Client: My target is a putative short chain type protein from Sordariomycetes, possibly one domain of it: MTADTISLAGQVAIVTGSGRENGIGAAIALALARNGANVAVNYVSEASASRAETVAKRLKAVGARATIVQADISTPEGAAKLVQKTLEAFETDKVDILGTIWPTL

My starting nanobody is: EVQLLESGGGLVQPGGSLRLSCAASGRTISTYYMGWFRQAPGKGREFVATINPSGNFTYYGDSVKGRFTISRDNSKNTAYLQMNSLRAEDTAVYYCAASDRDYLVFDTPRSYDYWGQGTQVTVSS

Co-folded model of the target and the binder:
Amino acid sequence: MTADTISLAGQVAIVTGSGRENGIGAAIALALARNGANVAVNYVSEASASRAETVAKRLKAVGARATIVQADISTPEGAAKLVQKTLEAFETDKVDILGTIWPTL
Amino acid sequence: EVQLLESGGGLVQPGGSLRLSCAASGRTISTYYMGWFRQAPGKGREFVATINPSGNFTYYGDSVKGRFTISRDNSKNTAYLQMNSLRAEDTAVYYCAASDRDYLVFDTPRSYDYWGQGTQVTVSS
């Protein structure tokens, strides 16, 4: 067996700002997924849901588990929701990787 | 609470077609993700397809991609699965599922809270 030596196998990642298929967040999410991570794609509004769905589909195409999570991370309650729902989606008690993309970039 | 009822299953020859319906009651499904899963004897539930609330995003399991089409008609509170080019390995009980959660793993049964009773599809020569 030639193993894929992906160092992130089985790890759980959250990438904020990844719900835009052409954005930096989506690119980071895809790179993590290619290396074996399970990735949560965050989006805020219903208007952006289809873009997040498209990103999640791309992540699944490279063999990763992916979830979409609606949460407003500008509030502590929304940030906590993102983490909680990610743990539920991947049936885990920890998040291994947090990538955050803020609007100043 | 939404209740889901599948119909349209039956016996069909290889290469044939069937259309499954999933009628929802109790609540409108216009804000729900709808999915189809199937279970062959002795196996777990296999993901077949999902469709978002507006119908503009669909996602398919690799084994059915290109042959099956999921659709929905929100005015009739119903989702559909058009199954073409059926094969013996498509034989299974087909389940409709729905999710109104604020997260979703498209191909994982745990993401769907509402399930129908299933309808049998048998593909046999």
């Amino acid at each position: 067996m030639t193993a894929d030596t992906i160092s992130l196998a089985g790890q759980v990642a959250i990438v904020t700002g990844s719900g835009r298929e052409n954005g930096i967040g989506a690119a980071i999410a895809l790179a993590l997924a290619r290396n074996g991570a399970n990735v949560a794609v965050n989006y805020v509004s219903e208007a952006s849901a289809s873009r997040a769905e498209t990103v999640a589909k791309r992540l699944k195409a490279v063999g990763a588990r992916a979830t979409i999570v609606q949460a407003d991370i500008s509030t502590p309650e929304g940030a906590a929701k993102l983490v909680q729902k990610t743990l539920e989606a991947f049936e885990t008690d920890k998040v291994d990787i947090l990538g955050t993309i803020w609007p100043t970039l | 609470e939404v209740q889901l009822l599948e119909s349209g299953g039956g016996l069909v020859q290889p290469g044939g077609s069937l259309r499954l319906s999933c009628a929802a009651s109790g609540r409108t499904i216009s804000t729900y993700y709808m999915g189809w899963f199937r279970q062959a004897p002795g196996k777990g539930r296999e993901f077949v397809a999902t469709i978002n609330p507006s119908g503009n995003f669909t996602y398919y399991g690799d084994s059915v991609k290109g042959r099956f089409t999921i659709s929905r008609d929100n005015s009739k509170n119903t989702a559909y699965l058009q199954m073409n080019s059926l094969r013996a390995e498509d034989t299974a009980v087909y389940y409709c599922a729905a999710s109104d959660r604020d997260y979703l793993v498209f191909d994982t049964p745990r993401s769907y809270d509402y399930w129908g009773q299933g309808t049998q599809v048998t593909v046999s020569s």

How does it sit?

Consultant: All structures and outcomes here come from computation, not experiment. Numbering runs sequentially along each chain.

The binder's Y33 in CDR1 and N52 in CDR2 hydrogen-bond to E53 on a target helix. Nearby, binder F57 lies against target E53 and K57, and binder Y59 against target K57 and K60.

In CDR3, D102 and L104 make backbone hydrogen bonds to a target strand at Q70 and I68. Binder Y103 rests on target V69, K85, E88 and A89, V105 on target T67 and A89, and F106 on target E53 and I68. Binder D102, D107 and R110 form salt bridges with target K81, K60 and E91, respectively.

Client: How would F57K/Y103F/L104Q/F106Q change the interaction with the target?

Consultant: It would greatly weaken predicted binding. No reliable pose emerges. Losing the F57 and F106 rings around target E53 may matter, but no substitution can be blamed individually.

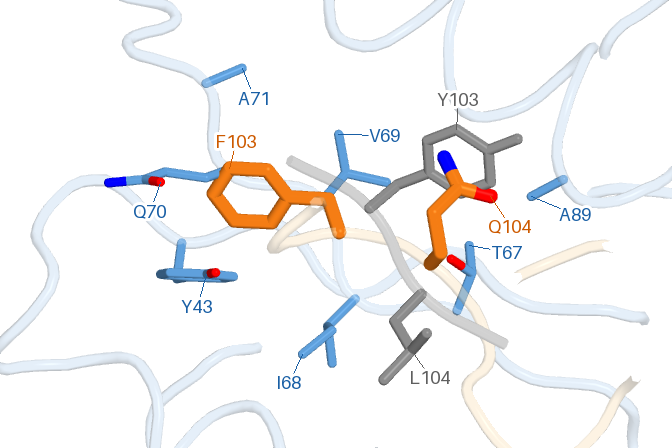
Y103F and L104Q overlaid on the earlier pose near target T67, I68 and V69, with old side chains gray, new ones orange and target residues blue. Throughout, dashed lines are the polar contacts of just the one model drawn; the description keeps to bonds found in a majority of the models.

Client: What does F57Y/Y59H/Y103H/D107N do to binding?

Consultant: It sharply weakens predicted binding, leaving the pose uncertain. Three aromatic contacts change together, and neutral asparagine cannot keep the salt bridge to target K60.

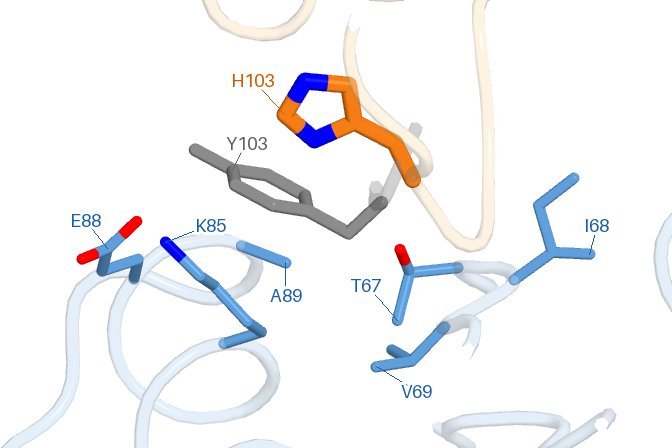
Y103H overlaid on the earlier pose near target V69, K85 and E88.

Client: Say we engineer F57V/D107K into the binder. Gain, loss, or no real change?

Consultant: A large predicted loss, with no dependable pose. Valine offers the helix less surface, and the new lysine would presumably repel target K60.

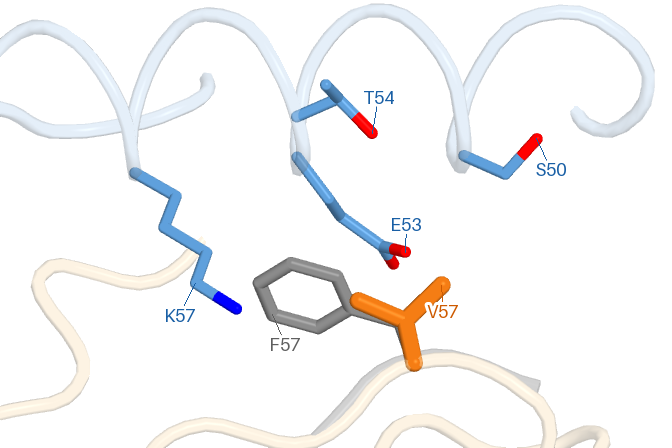
F57V overlaid on the earlier pose near target E53 and K57.

Client: Would ordering N52Y/N56S/Y59R/L104F give me a better binder?

Consultant: No, a much worse one is predicted, and its placement is unclear. Tyrosine may disrupt N52's hydrogen bond to target E53, while arginine brings positive charge toward target K57 and K60.

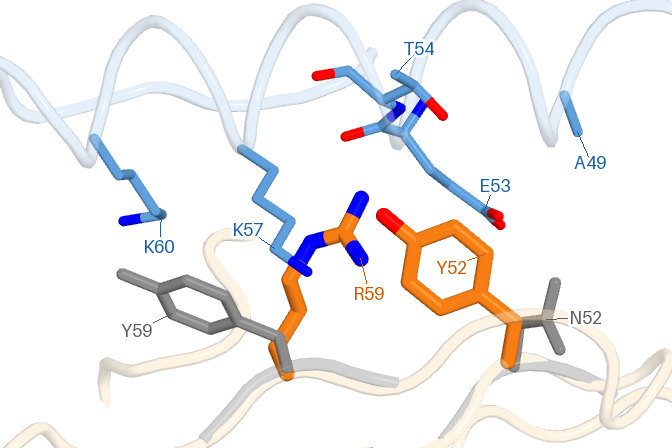
N52Y and Y59R overlaid on the earlier pose near target E53, K57 and K60.

Client: How would V105I change the interaction?

Consultant: It likely wouldn't change predicted binding. The larger isoleucine keeps target T67 and A89 and also reaches F90, without evident benefit. The starting design remains the running best.

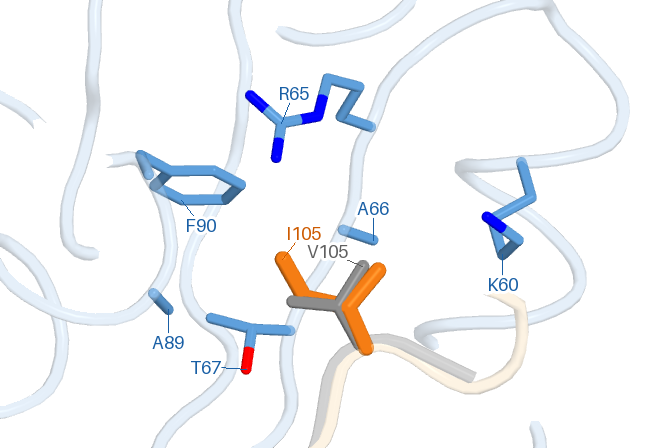
V105I near target T67, A89 and F90.

Client: What does Y59K/F106A do to binding?

Consultant: Modelled binding falls steeply, and no clear pose remains. Lysine would sit beside target K57 and K60, and alanine removes the ring covering target E53 and I68. Either could hurt.

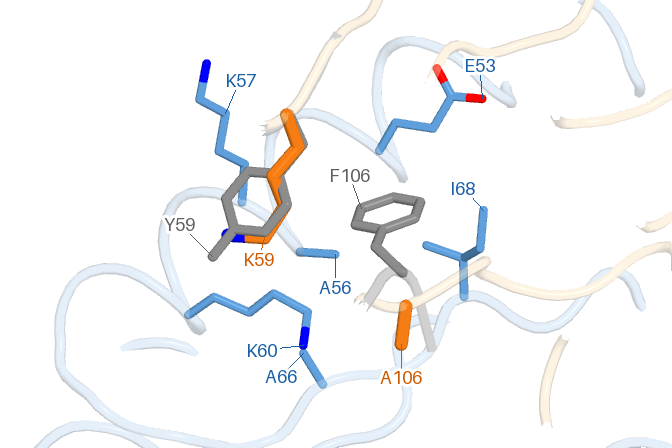
F106A and Y59K overlaid on the earlier pose near target E53, K57, K60 and I68.

Client: Say we introduce N52K. Gain, loss, or no real change?

Consultant: A large computed loss, without a trustworthy pose. Lysine's charge complements target E53, but its long chain probably cannot reproduce asparagine's close hydrogen bond.

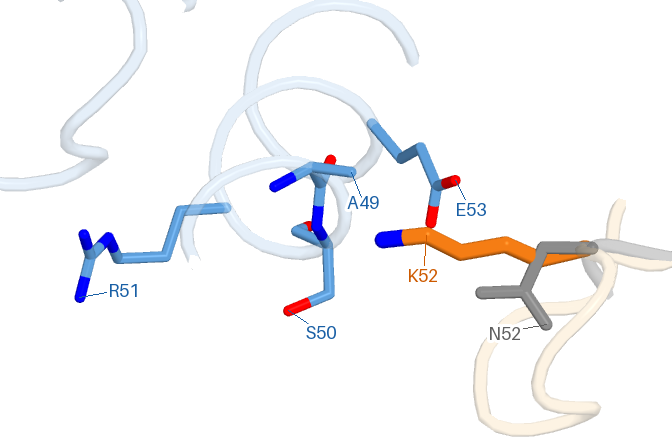
N52K overlaid on the earlier pose near target S50 and E53.

Client: Would L104P give me a better binder?

Consultant: No, a far worse one is expected, with its position unresolved. Binder L104 bonds to target T67 and I68 through its backbone. Proline lacks a backbone NH and restricts the chain, which plausibly breaks that pairing.

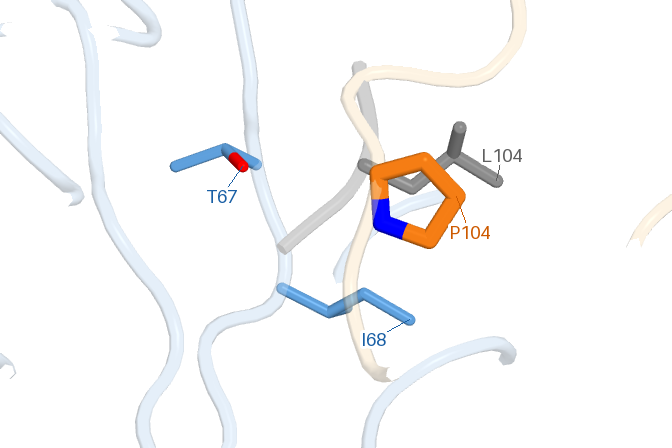
L104P overlaid on the earlier pose near target T67 and I68.

Client: How would T28S/F106L/T108E/R110N change the interaction?

Consultant: It would weaken predicted binding, and the pose becomes doubtful. Binder T28 and T108 have little contact to lose, so suspicion falls on losing F106's ring and R110's salt bridge to target E91, though neither is isolated.

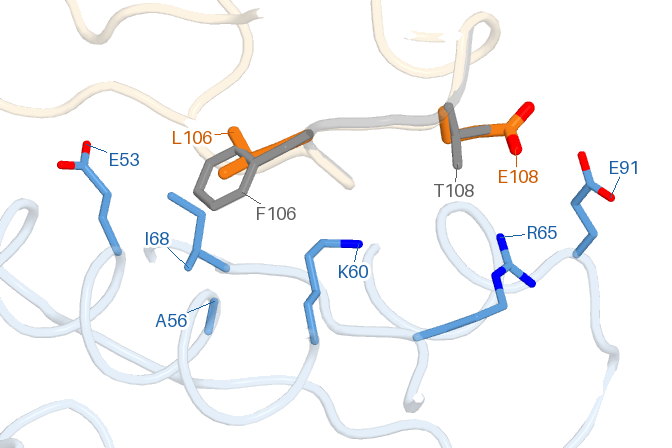
F106L and T108E overlaid on the earlier pose near target E53, R65 and I68.

Client: What does Y103H do by itself?

Consultant: It weakens predicted binding and leaves no settled pose. Smaller, more polar histidine probably covers target V69, K85, E88 and A89 less well than tyrosine.

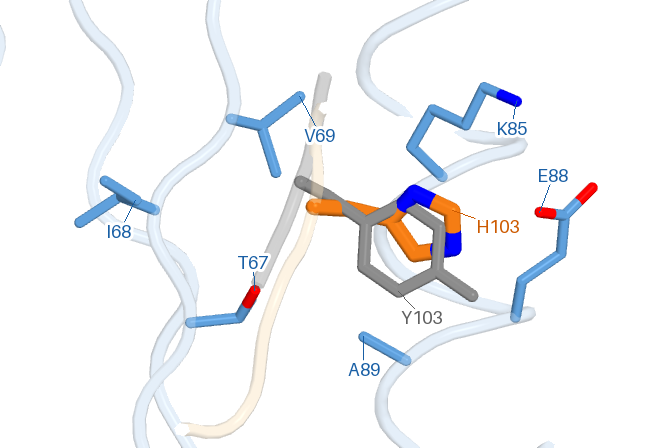
Y103H near target V69, K85, E88 and A89.

Client: Say we engineer in F57T/T58A. Gain, loss, or no real change?

Consultant: A large predicted loss, with no convincing placement. Binder T58 only grazes target K57, so removing F57's ring from the helix is the likelier cause.

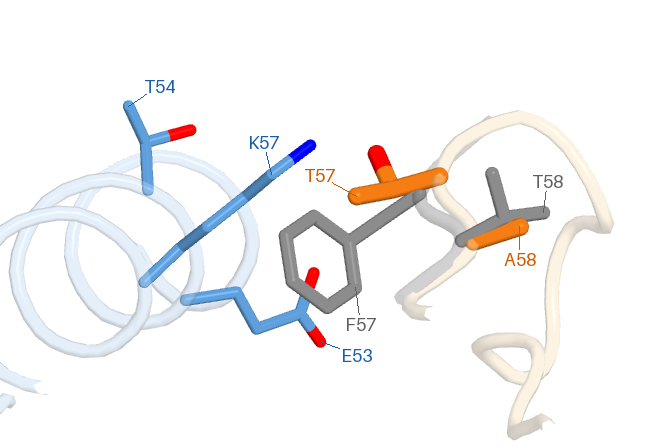
F57T and T58A overlaid on the earlier pose near target E53, T54 and K57.

Client: Would ordering P53R give me a better binder than I have now?

Consultant: Yes, a better one is predicted. This CDR2 proline makes no consistent contact, whereas arginine reaches target E46 and adds a salt bridge, which likely explains the gain. This variant becomes the running best.

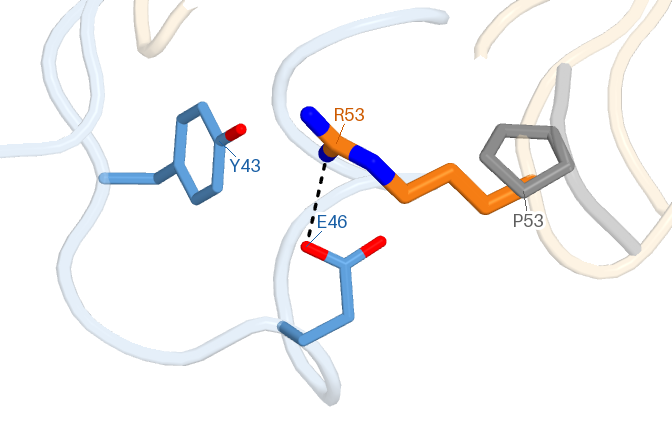
P53R near target Y43 and E46.

Client: How would adding D100N/V105I change the interaction?

Consultant: It would strengthen predicted binding, and both substitutions carry forward. Isoleucine again reaches target F90, binder position 100 has no steady contact either way, and binder R110 now sits near the like-charged target R65. Since V105I alone makes no real difference in the starting design, D100N or the combination may matter, but the contacts don't show how.

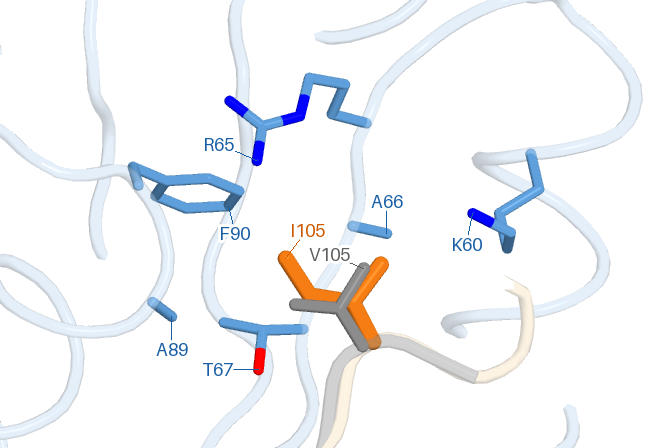
V105I beside target T67, A89 and F90.

Client: What does F57I do to binding?

Consultant: It greatly weakens modelled binding, leaving no reliable pose. Isoleucine is still hydrophobic, so target E53 and K57 seem to need the broad, flat face that phenylalanine lays against their side chains.

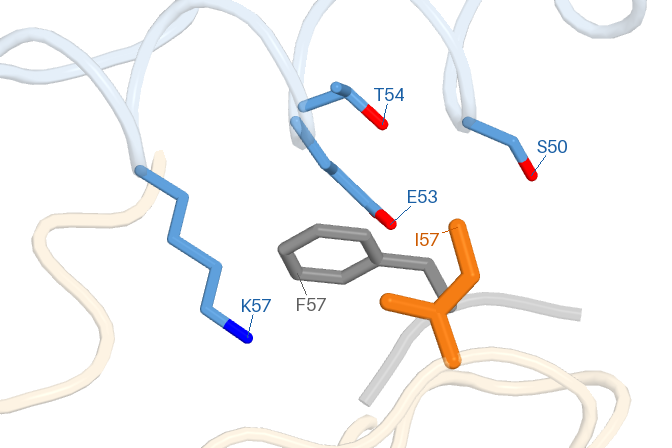
F57I near target E53, T54 and K57.

Client: Say we make Y33F. Gain, loss, or no real change?

Consultant: A large predicted loss, with the pose uncertain. Binder Y33 touches target E53 and I68 in the running best. Only its hydroxyl is removed, which points to the hydrogen bond with E53 as important.

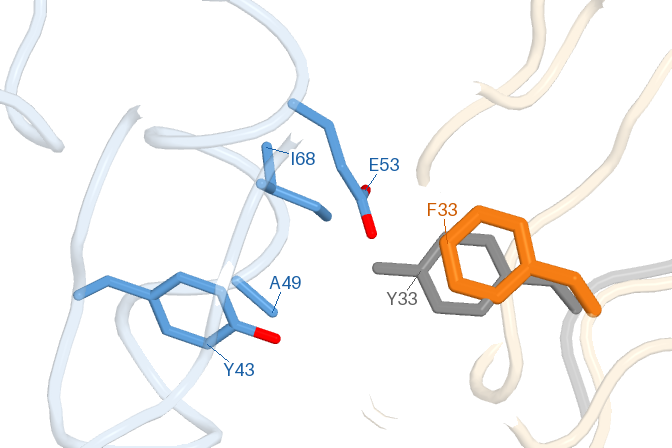
Y33F near target E53 and I68.

Client: Would T108E give me a better binder?

Consultant: Yes, by prediction, and it joins the running best. Threonine has no lasting contact here, while glutamate forms a salt bridge with target R65. Its companions in the earlier T28S/F106L/T108E/R110N variant may mask that benefit.

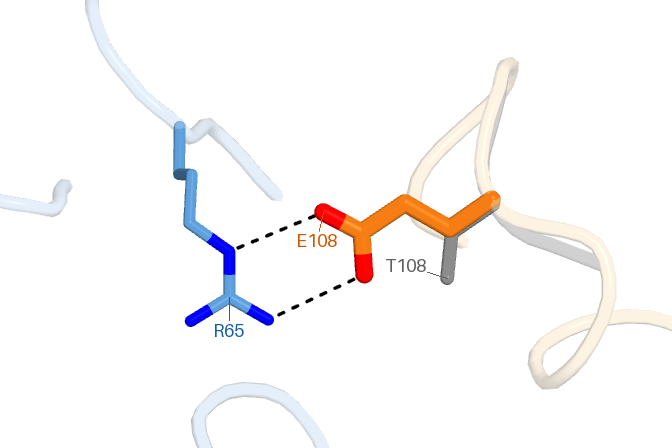
T108E near target R65.

Client: How would R53H/Y103L change the interaction?

Consultant: It would weaken predicted binding severely. Histidine only brushes target E46, losing the salt bridge. Leucine leaves the patch that tyrosine covers and just skims target T67 and I68. Binder D102 also loses its backbone bond to target Q70 and its packing against K81, and binder Y33 loses target I68, suggesting that the disturbance spreads.

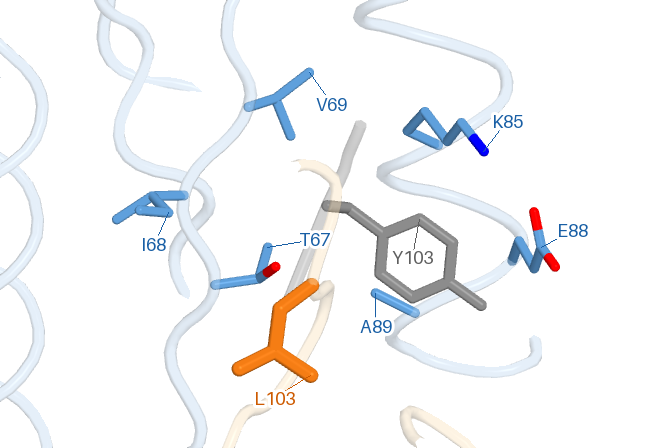
Y103L near target T67, I68, V69 and K85.

Client: What does Y32F/N56D/R110G/D113N do to binding?

Consultant: It strengthens predicted binding, and all four substitutions are kept. Glycine gives up R110's salt bridge to target E91 and hydrogen bond to A89's backbone, but removes a positive charge beside target R65. Binder D56 puts a negative charge near target E53, and binder positions 32 and 113 make no steady contact. Binder I105 gains target A66, while Y103 loses target V69. Less repulsion from R65 might help, but these mixed changes don't clearly explain the gain.

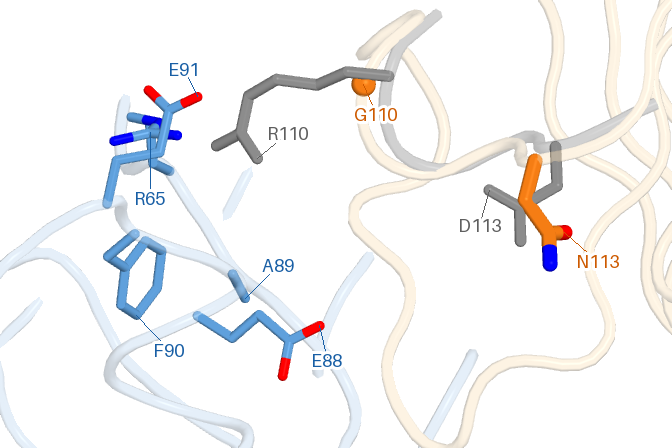
R110G and D113N, with target R65, A89 and E91.

Client: Which design is best overall?

Consultant: The one carrying Y32F/P53R/N56D/D100N/V105I/T108E/R110G/D113N. It has a confidently modelled interface and is predicted to bind far better than the start.

Its sequence is: EVQLLESGGGLVQPGGSLRLSCAASGRTISTFYMGWFRQAPGKGREFVATINRSGDFTYYGDSVKGRFTISRDNSKNTAYLQMNSLRAEDTAVYYCAASNRDYLIFDEPGSYNYWGQGTQVTVSS

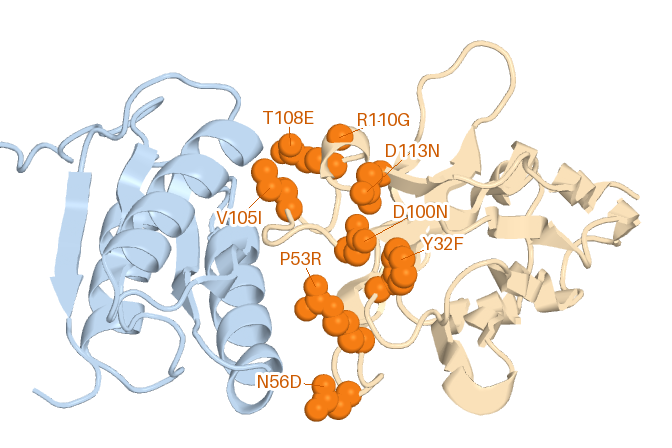
The final complex, with the target pale blue, the binder pale orange and side chains that differ from the start as orange spheres.

Client: What does this target want from a binder?

Consultant: The predictions favor a preserved core around target E53: tyrosine's hydroxyl at binder position 33, a compact asparagine at 52 and phenylalanine's ring at 57. In CDR3 they favor tyrosine at 103, a backbone at 102 and 104 that can pair with the target strand, and valine or isoleucine at 105. Binder Y59, F106 and D107 also look worth keeping, though they are only ever changed alongside other residues.

Around that core, predicted gains come from complementary charges: arginine at binder position 53 for target E46, and glutamate at 108 for target R65. The predictions disfavor branched replacements for binder F57, lysine at 52, histidine at 103, proline at 104 and, less certainly, positive charges facing target K57 and K60.